Scientist: The starting design is a nanobody, numbered sequentially along its chain, against a Spy/CpxP family protein refolding chaperone from the Vibrio harveyi group.

Target: MKRYFFTLLLSLANYQALADTPNNLPTQPTQTQNAPKPFGLDDINDSQLKKMANIRKQYMTQMNAKQPAIEDIQKDTKEWETLLKAPSFDEAKARVFLQKMANQQLEIELLQAKADNATYNVLTQKQKDVLAKRRQENK

Nanobody: EVQLQASGGGLVQAGGSLRLSCAASRSLYNLLLMGWYRQAPGKQRELVASITGNGETKYPDSVKGRFAISRDNAENTVYLQMNSLKPEDTAVYYCNTLDFRMREFWGQGTQVTVSS

Co-folded model of the target and the binder:
């Protein structure tokens, strides 16, 4: 168990030592509207779909900007590994480390929630009412 | 807490191509790093590709130029495009991820077999 845990962390940390050239393959192609049904609604029009796509693009840019660089990930992985391998556990240092990681995740979760709020508010009141009725029927 | 499902393996002749998929149970934005590893019989598991949340990628020399990792944030899926496959690429391929709690999660392996 402990050897397995440490080996896996070290394997991820060692990747960066290969002095690699980044692959610039885009992670997402330029999107065109597919016939999706956001929220499962049949009356989402093309103007709403475009607004939702723009919201997604804007928040994805902000979420990308919150992602740590590989160098920071390597440093954090090494710091955590050092804490776990120490002869005694330094709870004060561990708390500071875990709080930092939790704050990074919080910022991303907050952006996701803001995007959800903005996307929901593209809906008309009639569409919102349909969603509310469906939720009550599924209680 | 993160479930990963790897797929897309199979039998292919040397020089061929395969595309592996790894679907995550969480948004990729909530993960620090995604990677693909492989393990041939009797050998240590080795990294073959990684990608960060901001799209930064790394490859060992053994696959550089032939393999490409990519991500689809809308589908919560990471891909490994494998081109110009060689018999020495034969292995079980695993995806993994590192979360913000420094926990690693592994997918099930998918077999890739490259015949000469």
């Amino acid at each position: 168990m402990k050897r397995y845990f440490f080996t896996l962390l070290l394997s991820l940390a060692n990747y960066q030592a290969l002095a690699d050239t980044p692959n610039n393959l885009p992670t997402q192609p330029t999107q065109t509207q597919n016939a999706p049904k956001p929220f499962g609604l049949d009356d989402i029009n093309d103007s709403q779909l475009k607004k939702m796509a723009n919201i997604r693009k804007q928040y994805m840019t902000q979420m990308n900007a919150k992602q740590p660089a590989i160098e920071d990930i390597q440093k954090d992985t090494k710091e955590w590994e050092t804490l776990l391998k120490a002869p005694s556990f330094d709870e004060a240092k561990a708390r500071v480390f875990l709080q930092k990681m939790a704050n990074q995740q919080l910022e991303i979760e907050l952006l996701q929630a803001k995007a959800d709020n903005a996307t929901y508010n593209v809906l008309t009141q009639k569409q919102k009412d349909v969603l509310a009725k469906r939720r009550q029927e599924n209680k | 807490e993160v479930q990963l499902q790897a797929s897309g393996g199979g039998l292919v002749q040397a020089g061929g191509s395969l595309r592996l998929s790894c679907a995550a149970s969480r948004s990729l934005y909530n993960l620090l790093l995604m990677g693909w590893y492989r393990q041939a019989p009797g050998k240590q598991r080795e990294l073959v590709a990684s990608i960060t949340g901001n799209g930064e990628t790394k490859y060992p020399d053994s696959v550089k130029g032939r393999f490409a990792i990519s991500r689809d944030n809308a589908e919560n899926t990471v891909y490994l495009q494998m081109n110009s496959l060689k018999p020495e690429d034969t292995a079980v391929y695993y995806c993994n991820t590192l979360d913000f709690r420094m926990r690693e999660f592994w997918g099930q392996g998918t077999q890739v077999t490259v015949s000469s």

How does it sit?

Colleague: Mostly against helices. Its CDR1 lies by the target's Met60, Gln67 and Gln112, its CDR2 by Tyr15 and Ile70, and its CDR3 by Trp80, Met101 and Ile108. Its framework meets the target's N-terminal helix. All structures and outcomes here are computed predictions, untested by experiment.

Scientist: Each round is compared with the reference, the best design so far. The binder's Leu32, in CDR1, rests on the target's Pro68 and Met101. Does L32Q push predicted affinity up or down?

Colleague: Down. No reliable pose emerges, so new contacts are unknown. A polar amide probably suits those nonpolar neighbours poorly.

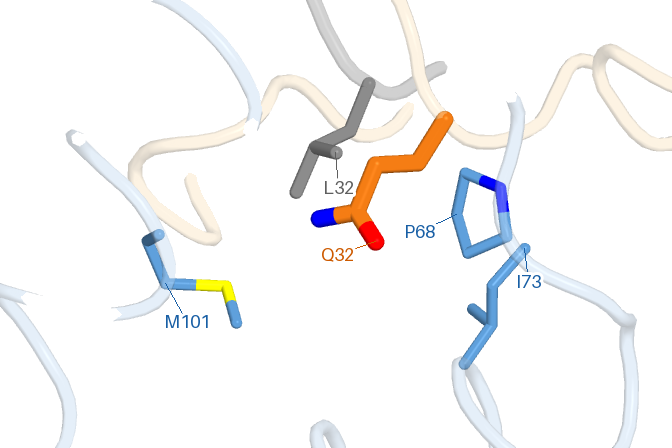
L32Q near the target's Pro68, Ile73 and Met101, with the old side chain gray, the new one orange and target residues blue. Throughout, dashed lines are the polar contacts of just the one model drawn; the description keeps to bonds found in a majority of the models.

Scientist: In CDR1, Tyr29 lies against the target's Met60 and Met63, its backbone hydrogen-bonded to Gln67. In CDR2, Gly53 grazes the target's Asn64 and Gln67. Do Y29S and G53N together make a better binder?

Colleague: No, a far worse one is predicted, with no trustworthy placement. Losing the ring or crowding the glycine's space could be responsible.

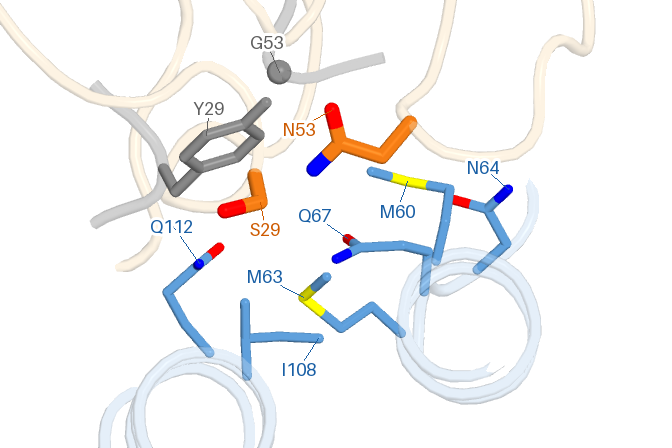
Y29S and G53N with the target's Met60, Met63, Asn64 and Gln67.

Scientist: Back to the binder's Leu32, against the target's Pro68 and Met101. What's L32A likely to do to binding?

Colleague: It's predicted to diminish it greatly, and again the pose is uncertain. Alanine is nonpolar but short, so this spot seems to need size as well as hydrophobicity.

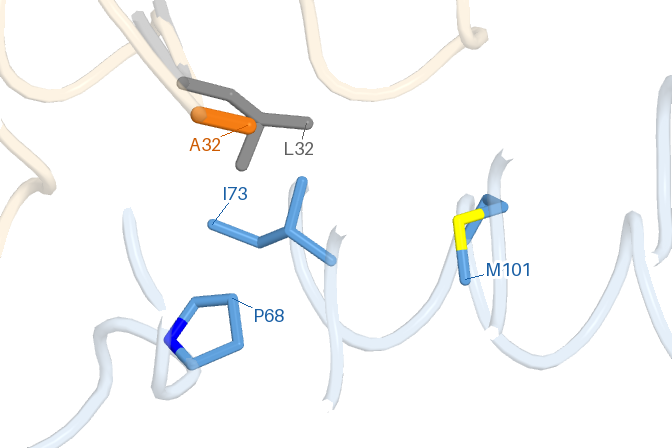
L32A with the target's Pro68, Ile73 and Met101.

Scientist: Thr52, in CDR2, touches the target's Ile70 and Ile73. After T52P, does the binder attach better?

Colleague: No, it's predicted to attach about as before, so threonine stays. The binder shifts, and proline keeps only Ile70, which may be enough.

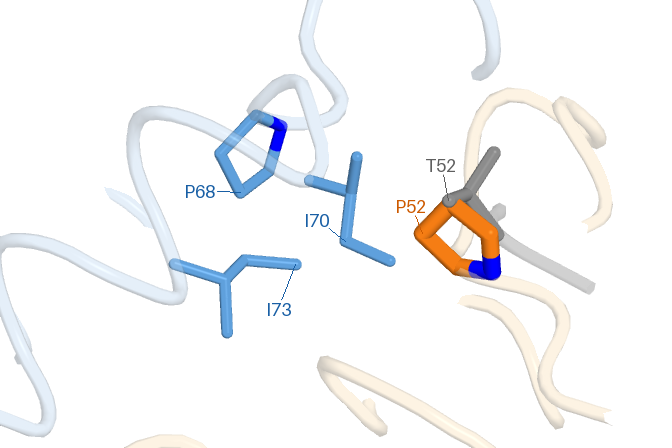
T52P with the target's Pro68, Ile70 and Ile73.

Scientist: Asn30, in CDR1, hydrogen-bonds to the target's Gln112. Is predicted binding worse or better with N30L?

Colleague: Better, and this becomes the reference. Leucine settles on the target's Ile108, and that hydrophobic contact probably outweighs the lost bond. As the binder moves, its Phe100 gains the target's Pro68, while its Leu33 and Glu104 leave the target's Leu12 and Leu8.

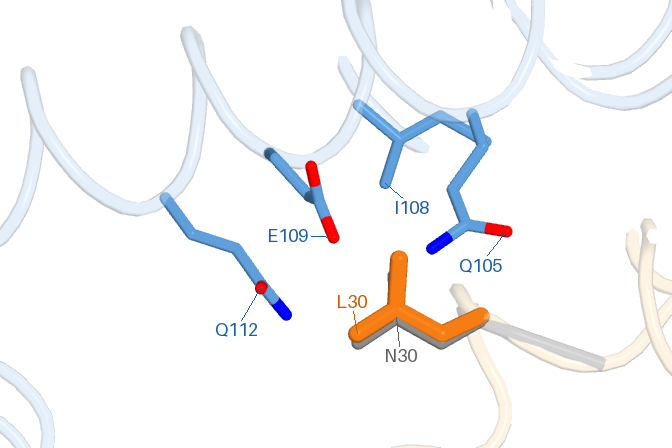
N30L with the target's Ile108 and Gln112, the old binder laid onto the new pose.

Scientist: With the binder's Leu30 now on the target's Ile108, could L30G boost predicted binding?

Colleague: No, it's predicted to reduce binding sharply. Glycine makes no lasting contact, and the binder's Phe100 slips off the target's Pro68. That supports the value of covering Ile108, though a floppier loop may also hurt.

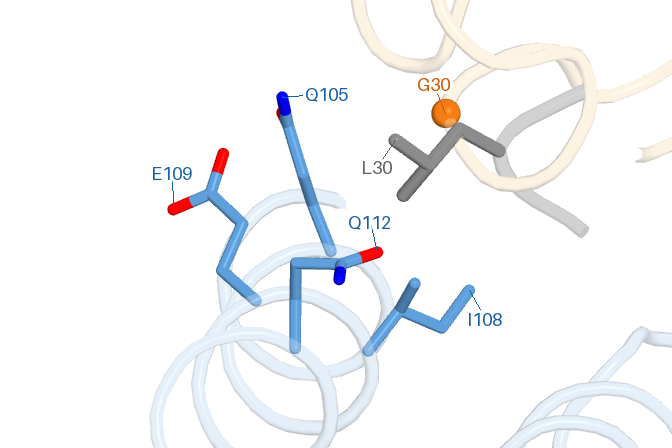
L30G with the target's Gln105, Ile108, Glu109 and Gln112.

Scientist: Thr57, in CDR2, has no persistent target contact in the reference. Does T57N push affinity up or down?

Colleague: Neither, the prediction suggests, so it isn't kept. The pose moves, but asparagine finds no regular partner either.

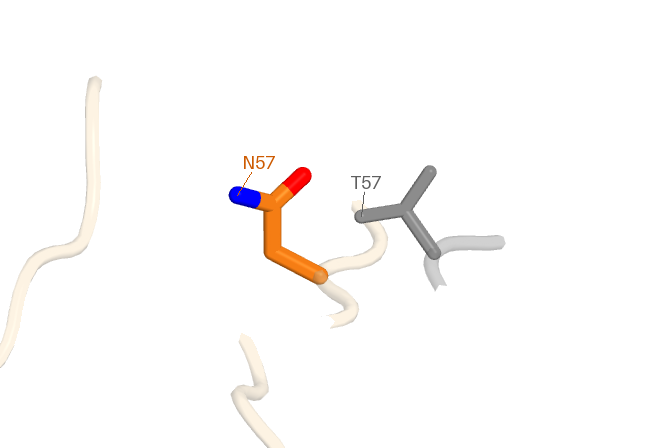
T57N, with no target residue close enough to be drawn.

Scientist: Phe100, in CDR3, sits against the target's Pro68, Gln104, Gln105 and Ile108. Does F100R make a better binder?

Colleague: No, a worse one in the prediction. Arginine keeps Gln105 and hydrogen-bonds to the target's Gln67, but loses the rest. The binder's Leu32 and Met102 also come off the target's Met101. A flexible, charged chain seems a poor substitute for a flat ring.

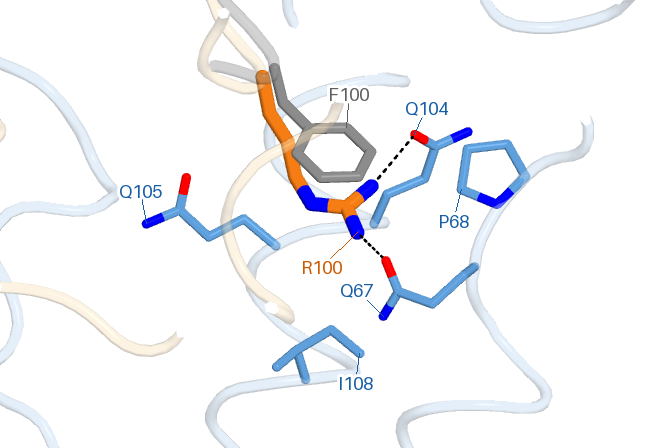
F100R with the target's Gln67, Pro68, Gln104, Gln105 and Ile108, the old binder laid onto the new pose.

Scientist: Asn54, in CDR2, leans on the target's Gln67. What's N54Y likely to do to binding?

Colleague: It's expected to diminish it. Tyrosine still meets Gln67, and in the altered pose the binder's Arg26 even gains a salt bridge to the target's Glu109. The contacts don't explain the decline.

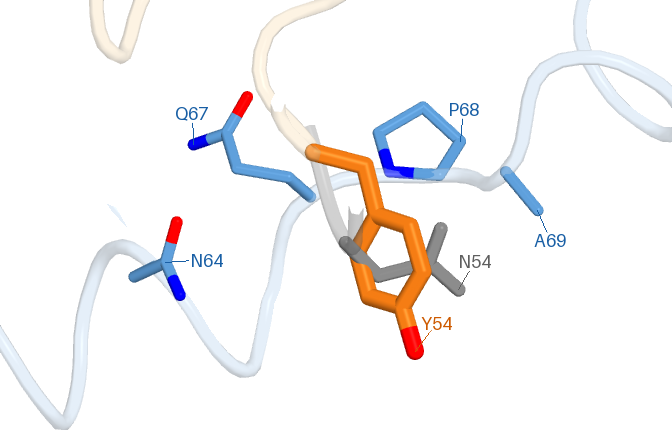
N54Y with the target's Asn64, Gln67, Pro68 and Ala69.

Scientist: The binder's Leu30 covers the target's Ile108, and Met102, in CDR3, nestles among the target's Asp76, Trp80, Phe97 and Met101. After L30G with M102F, does it attach better?

Colleague: No, it's expected to attach far less well. Gly30 loses hold, while Phe102 keeps methionine's partners and adds the target's Thr77. The binder's Lys58 also reaches the target's Tyr15. L30G alone costs heavily, so this says little about M102F.

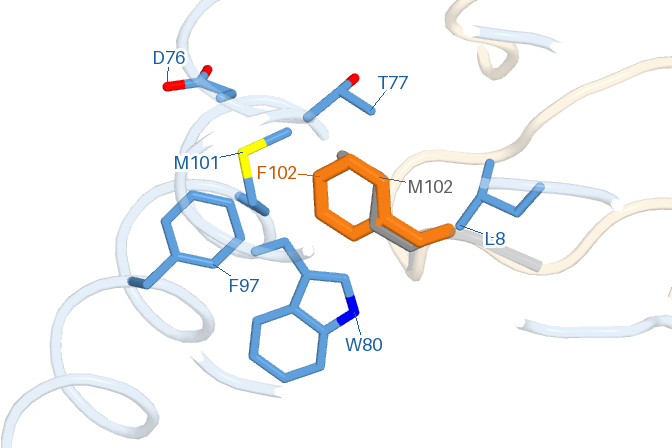
M102F with the target's Asp76, Thr77, Trp80, Phe97 and Met101, the old binder laid onto the new pose.

Scientist: Take the binder's Asn54 again, beside the target's Gln67. Is binding worse or better with N54A?

Colleague: Neither; it's predicted to be about unchanged, and the reference stands. Alanine only brushes the target's Gln67 and Pro68. The amide seems dispensable, so tyrosine's trouble may be its bulk.

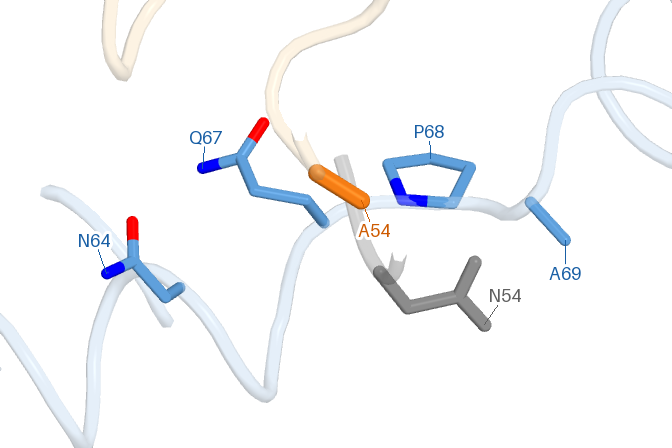
N54A with the target's Asn64, Gln67, Pro68 and Ala69.

Scientist: The binder's Phe100 still spans the target's Pro68, Gln104, Gln105 and Ile108. Could F100L boost predicted binding?

Colleague: No, the computed binding is weaker. Leucine retains only the glutamines. The binder's Leu30 gains Gln105, but its Leu32 and Met102 again lose the target's Met101. Hydrophobicity alone apparently can't replace the ring's breadth.

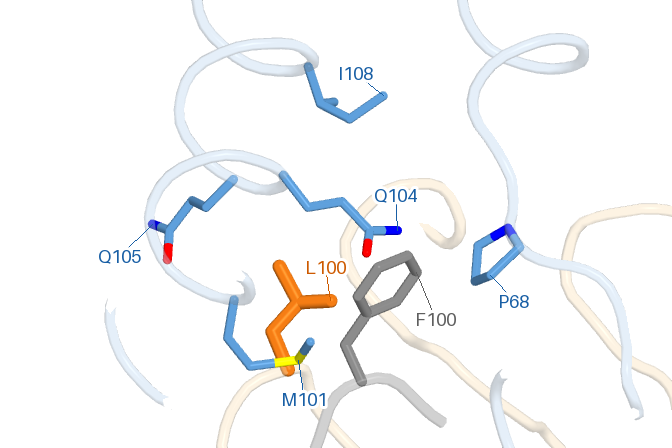
F100L with the target's Pro68, Met101, Gln104, Gln105 and Ile108.

Scientist: Ser50, in CDR2, has no stable target contact in the reference, and the binder's Phe100 touches the target's Pro68, Gln104, Gln105 and Ile108. Do S50W and F100Y push affinity up or down?

Colleague: Up, by prediction, and both enter the reference. Trp50 reaches the target's Leu12, Tyr15 and Ile70, plausibly filling a hydrophobic gap. Tyr100 keeps an aromatic ring and trades the target's Pro68 for Met101. Neither change appears alone, so the credit can't be divided.

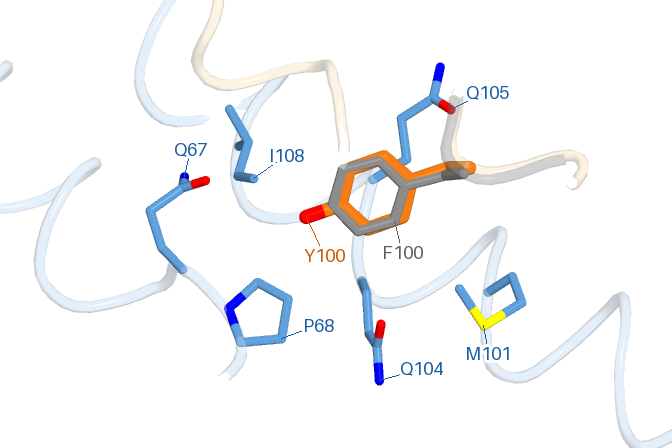
F100Y with the target's Pro68, Met101, Gln104, Gln105 and Ile108, the old binder laid onto the new pose.

Scientist: The binder's Tyr29 now touches the target's Met60, Met63, Asn64 and Gln67, its backbone still bonded to Gln67. Does Y29N make a better binder?

Colleague: No, a worse one, as modelled. Asparagine keeps the backbone bond but otherwise only Met63, suggesting that the ring's coverage matters. The binder's Ser27 and Tyr100 lose the target's Gln112 and Ile108, and new contacts from its Trp50 and Asn54 don't compensate.

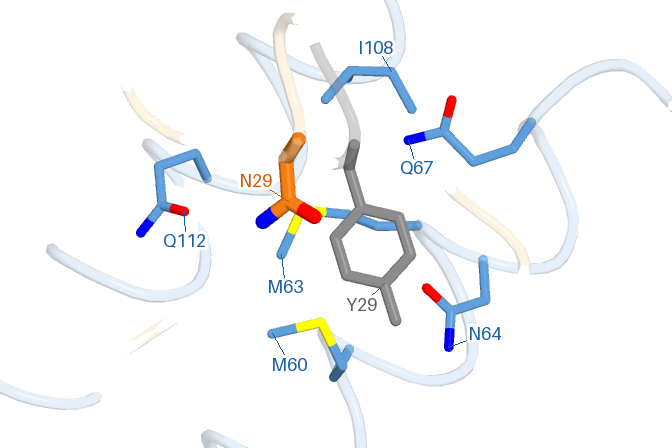
Y29N with the target's Met60, Met63, Asn64 and Gln67.

Scientist: Lys58, in CDR2, lies along the target's Tyr15 and hydrogen-bonds to the backbone of its Leu18. What's K58Y likely to do to binding?

Colleague: It's predicted to enhance it, so it joins the reference. Tyrosine keeps Tyr15 but loses the bond, and the binder's Tyr100 leaves the target's Ile108. The contacts alone don't explain the gain; perhaps one ring fits another better than a flexible lysine does.

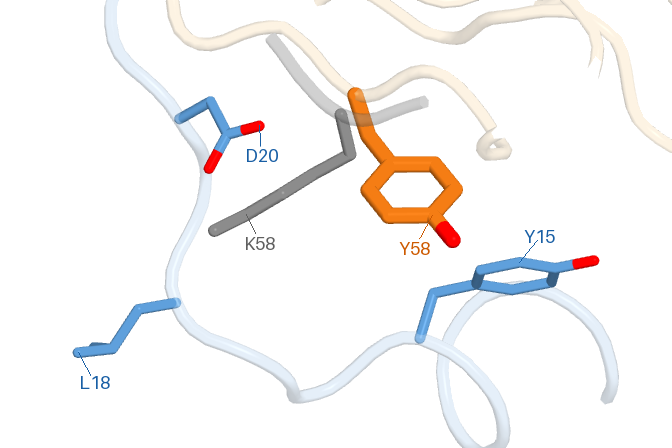
K58Y with the target's Tyr15, Leu18 and Asp20.

Scientist: Leu31, in CDR1, skims the target's Gln67. Glu104, in CDR3, touches the target's Thr7 and Leu8 and hydrogen-bonds to Leu8's backbone. After L31Q with E104L, does the binder attach better?

Colleague: No, far less well in the prediction. Gln31 still skims Gln67, while Leu104 ends up by the target's Ala13. The binder's Tyr29 loses its bond to Gln67, and its Leu30 leaves the target's Glu109. Leucine's side chain can't hydrogen-bond as glutamate's does, which may matter, but either change could be responsible.

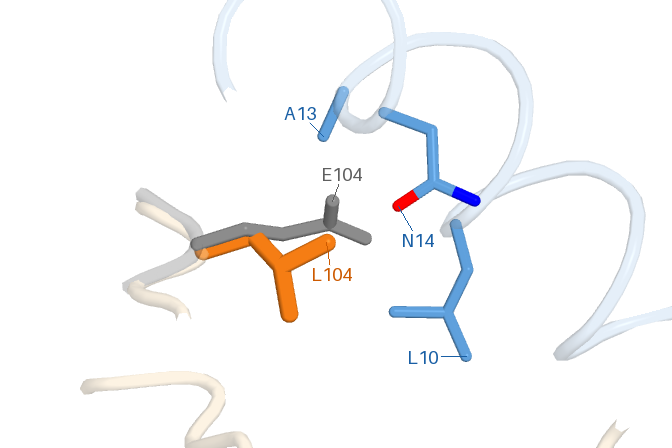
E104L with the target's Leu10, Ala13 and Asn14, the old binder laid onto the new pose.

Scientist: Which design comes out best?

Colleague: The one carrying N30L, S50W, K58Y and F100Y. It's predicted to bind far better than the start, with a confidently modelled interface.

Its sequence: EVQLQASGGGLVQAGGSLRLSCAASRSLYLLLLMGWYRQAPGKQRELVAWITGNGETYYPDSVKGRFAISRDNAENTVYLQMNSLKPEDTAVYYCNTLDYRMREFWGQGTQVTVSS

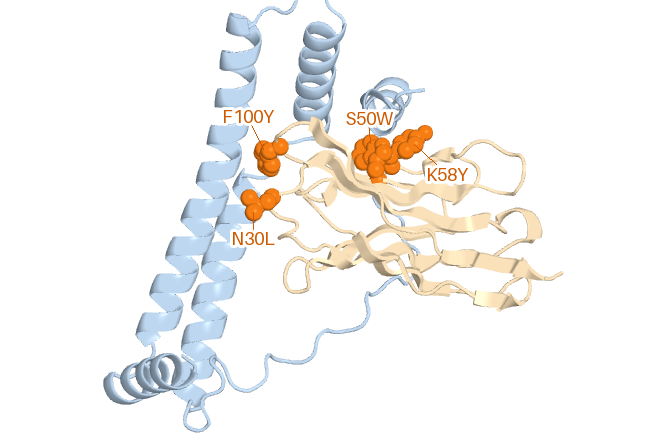
The whole final complex, with the target pale blue, the binder pale orange and side chains that differ from the start as orange spheres.

Scientist: What does this target want from a binder?

Colleague: The predictions favor broad, largely hydrophobic coverage of its helices. That means the binder's Tyr29 over the target's Met60 and Met63, Leu30 on the target's Ile108, and an aromatic ring at binder position 100 against the target's Gln104 and Gln105. In CDR2 they favor Tyr58 against the target's Tyr15 and, judged only alongside Tyr100, Trp50 against its Ile70.

The binder's Met102, by the target's Trp80 and Phe97, and its Glu104, by the target's Leu8, stay in place, though neither is changed alone. The binder's Leu32 also seems worth keeping, although it has no clear contact in the final model.

Binder positions 52 and 57 tolerate proline and asparagine respectively, and 54 accepts alanine. The predictions argue against small or polar replacements at 29, 30 and 32, arginine or leucine at 100, and tyrosine at 54.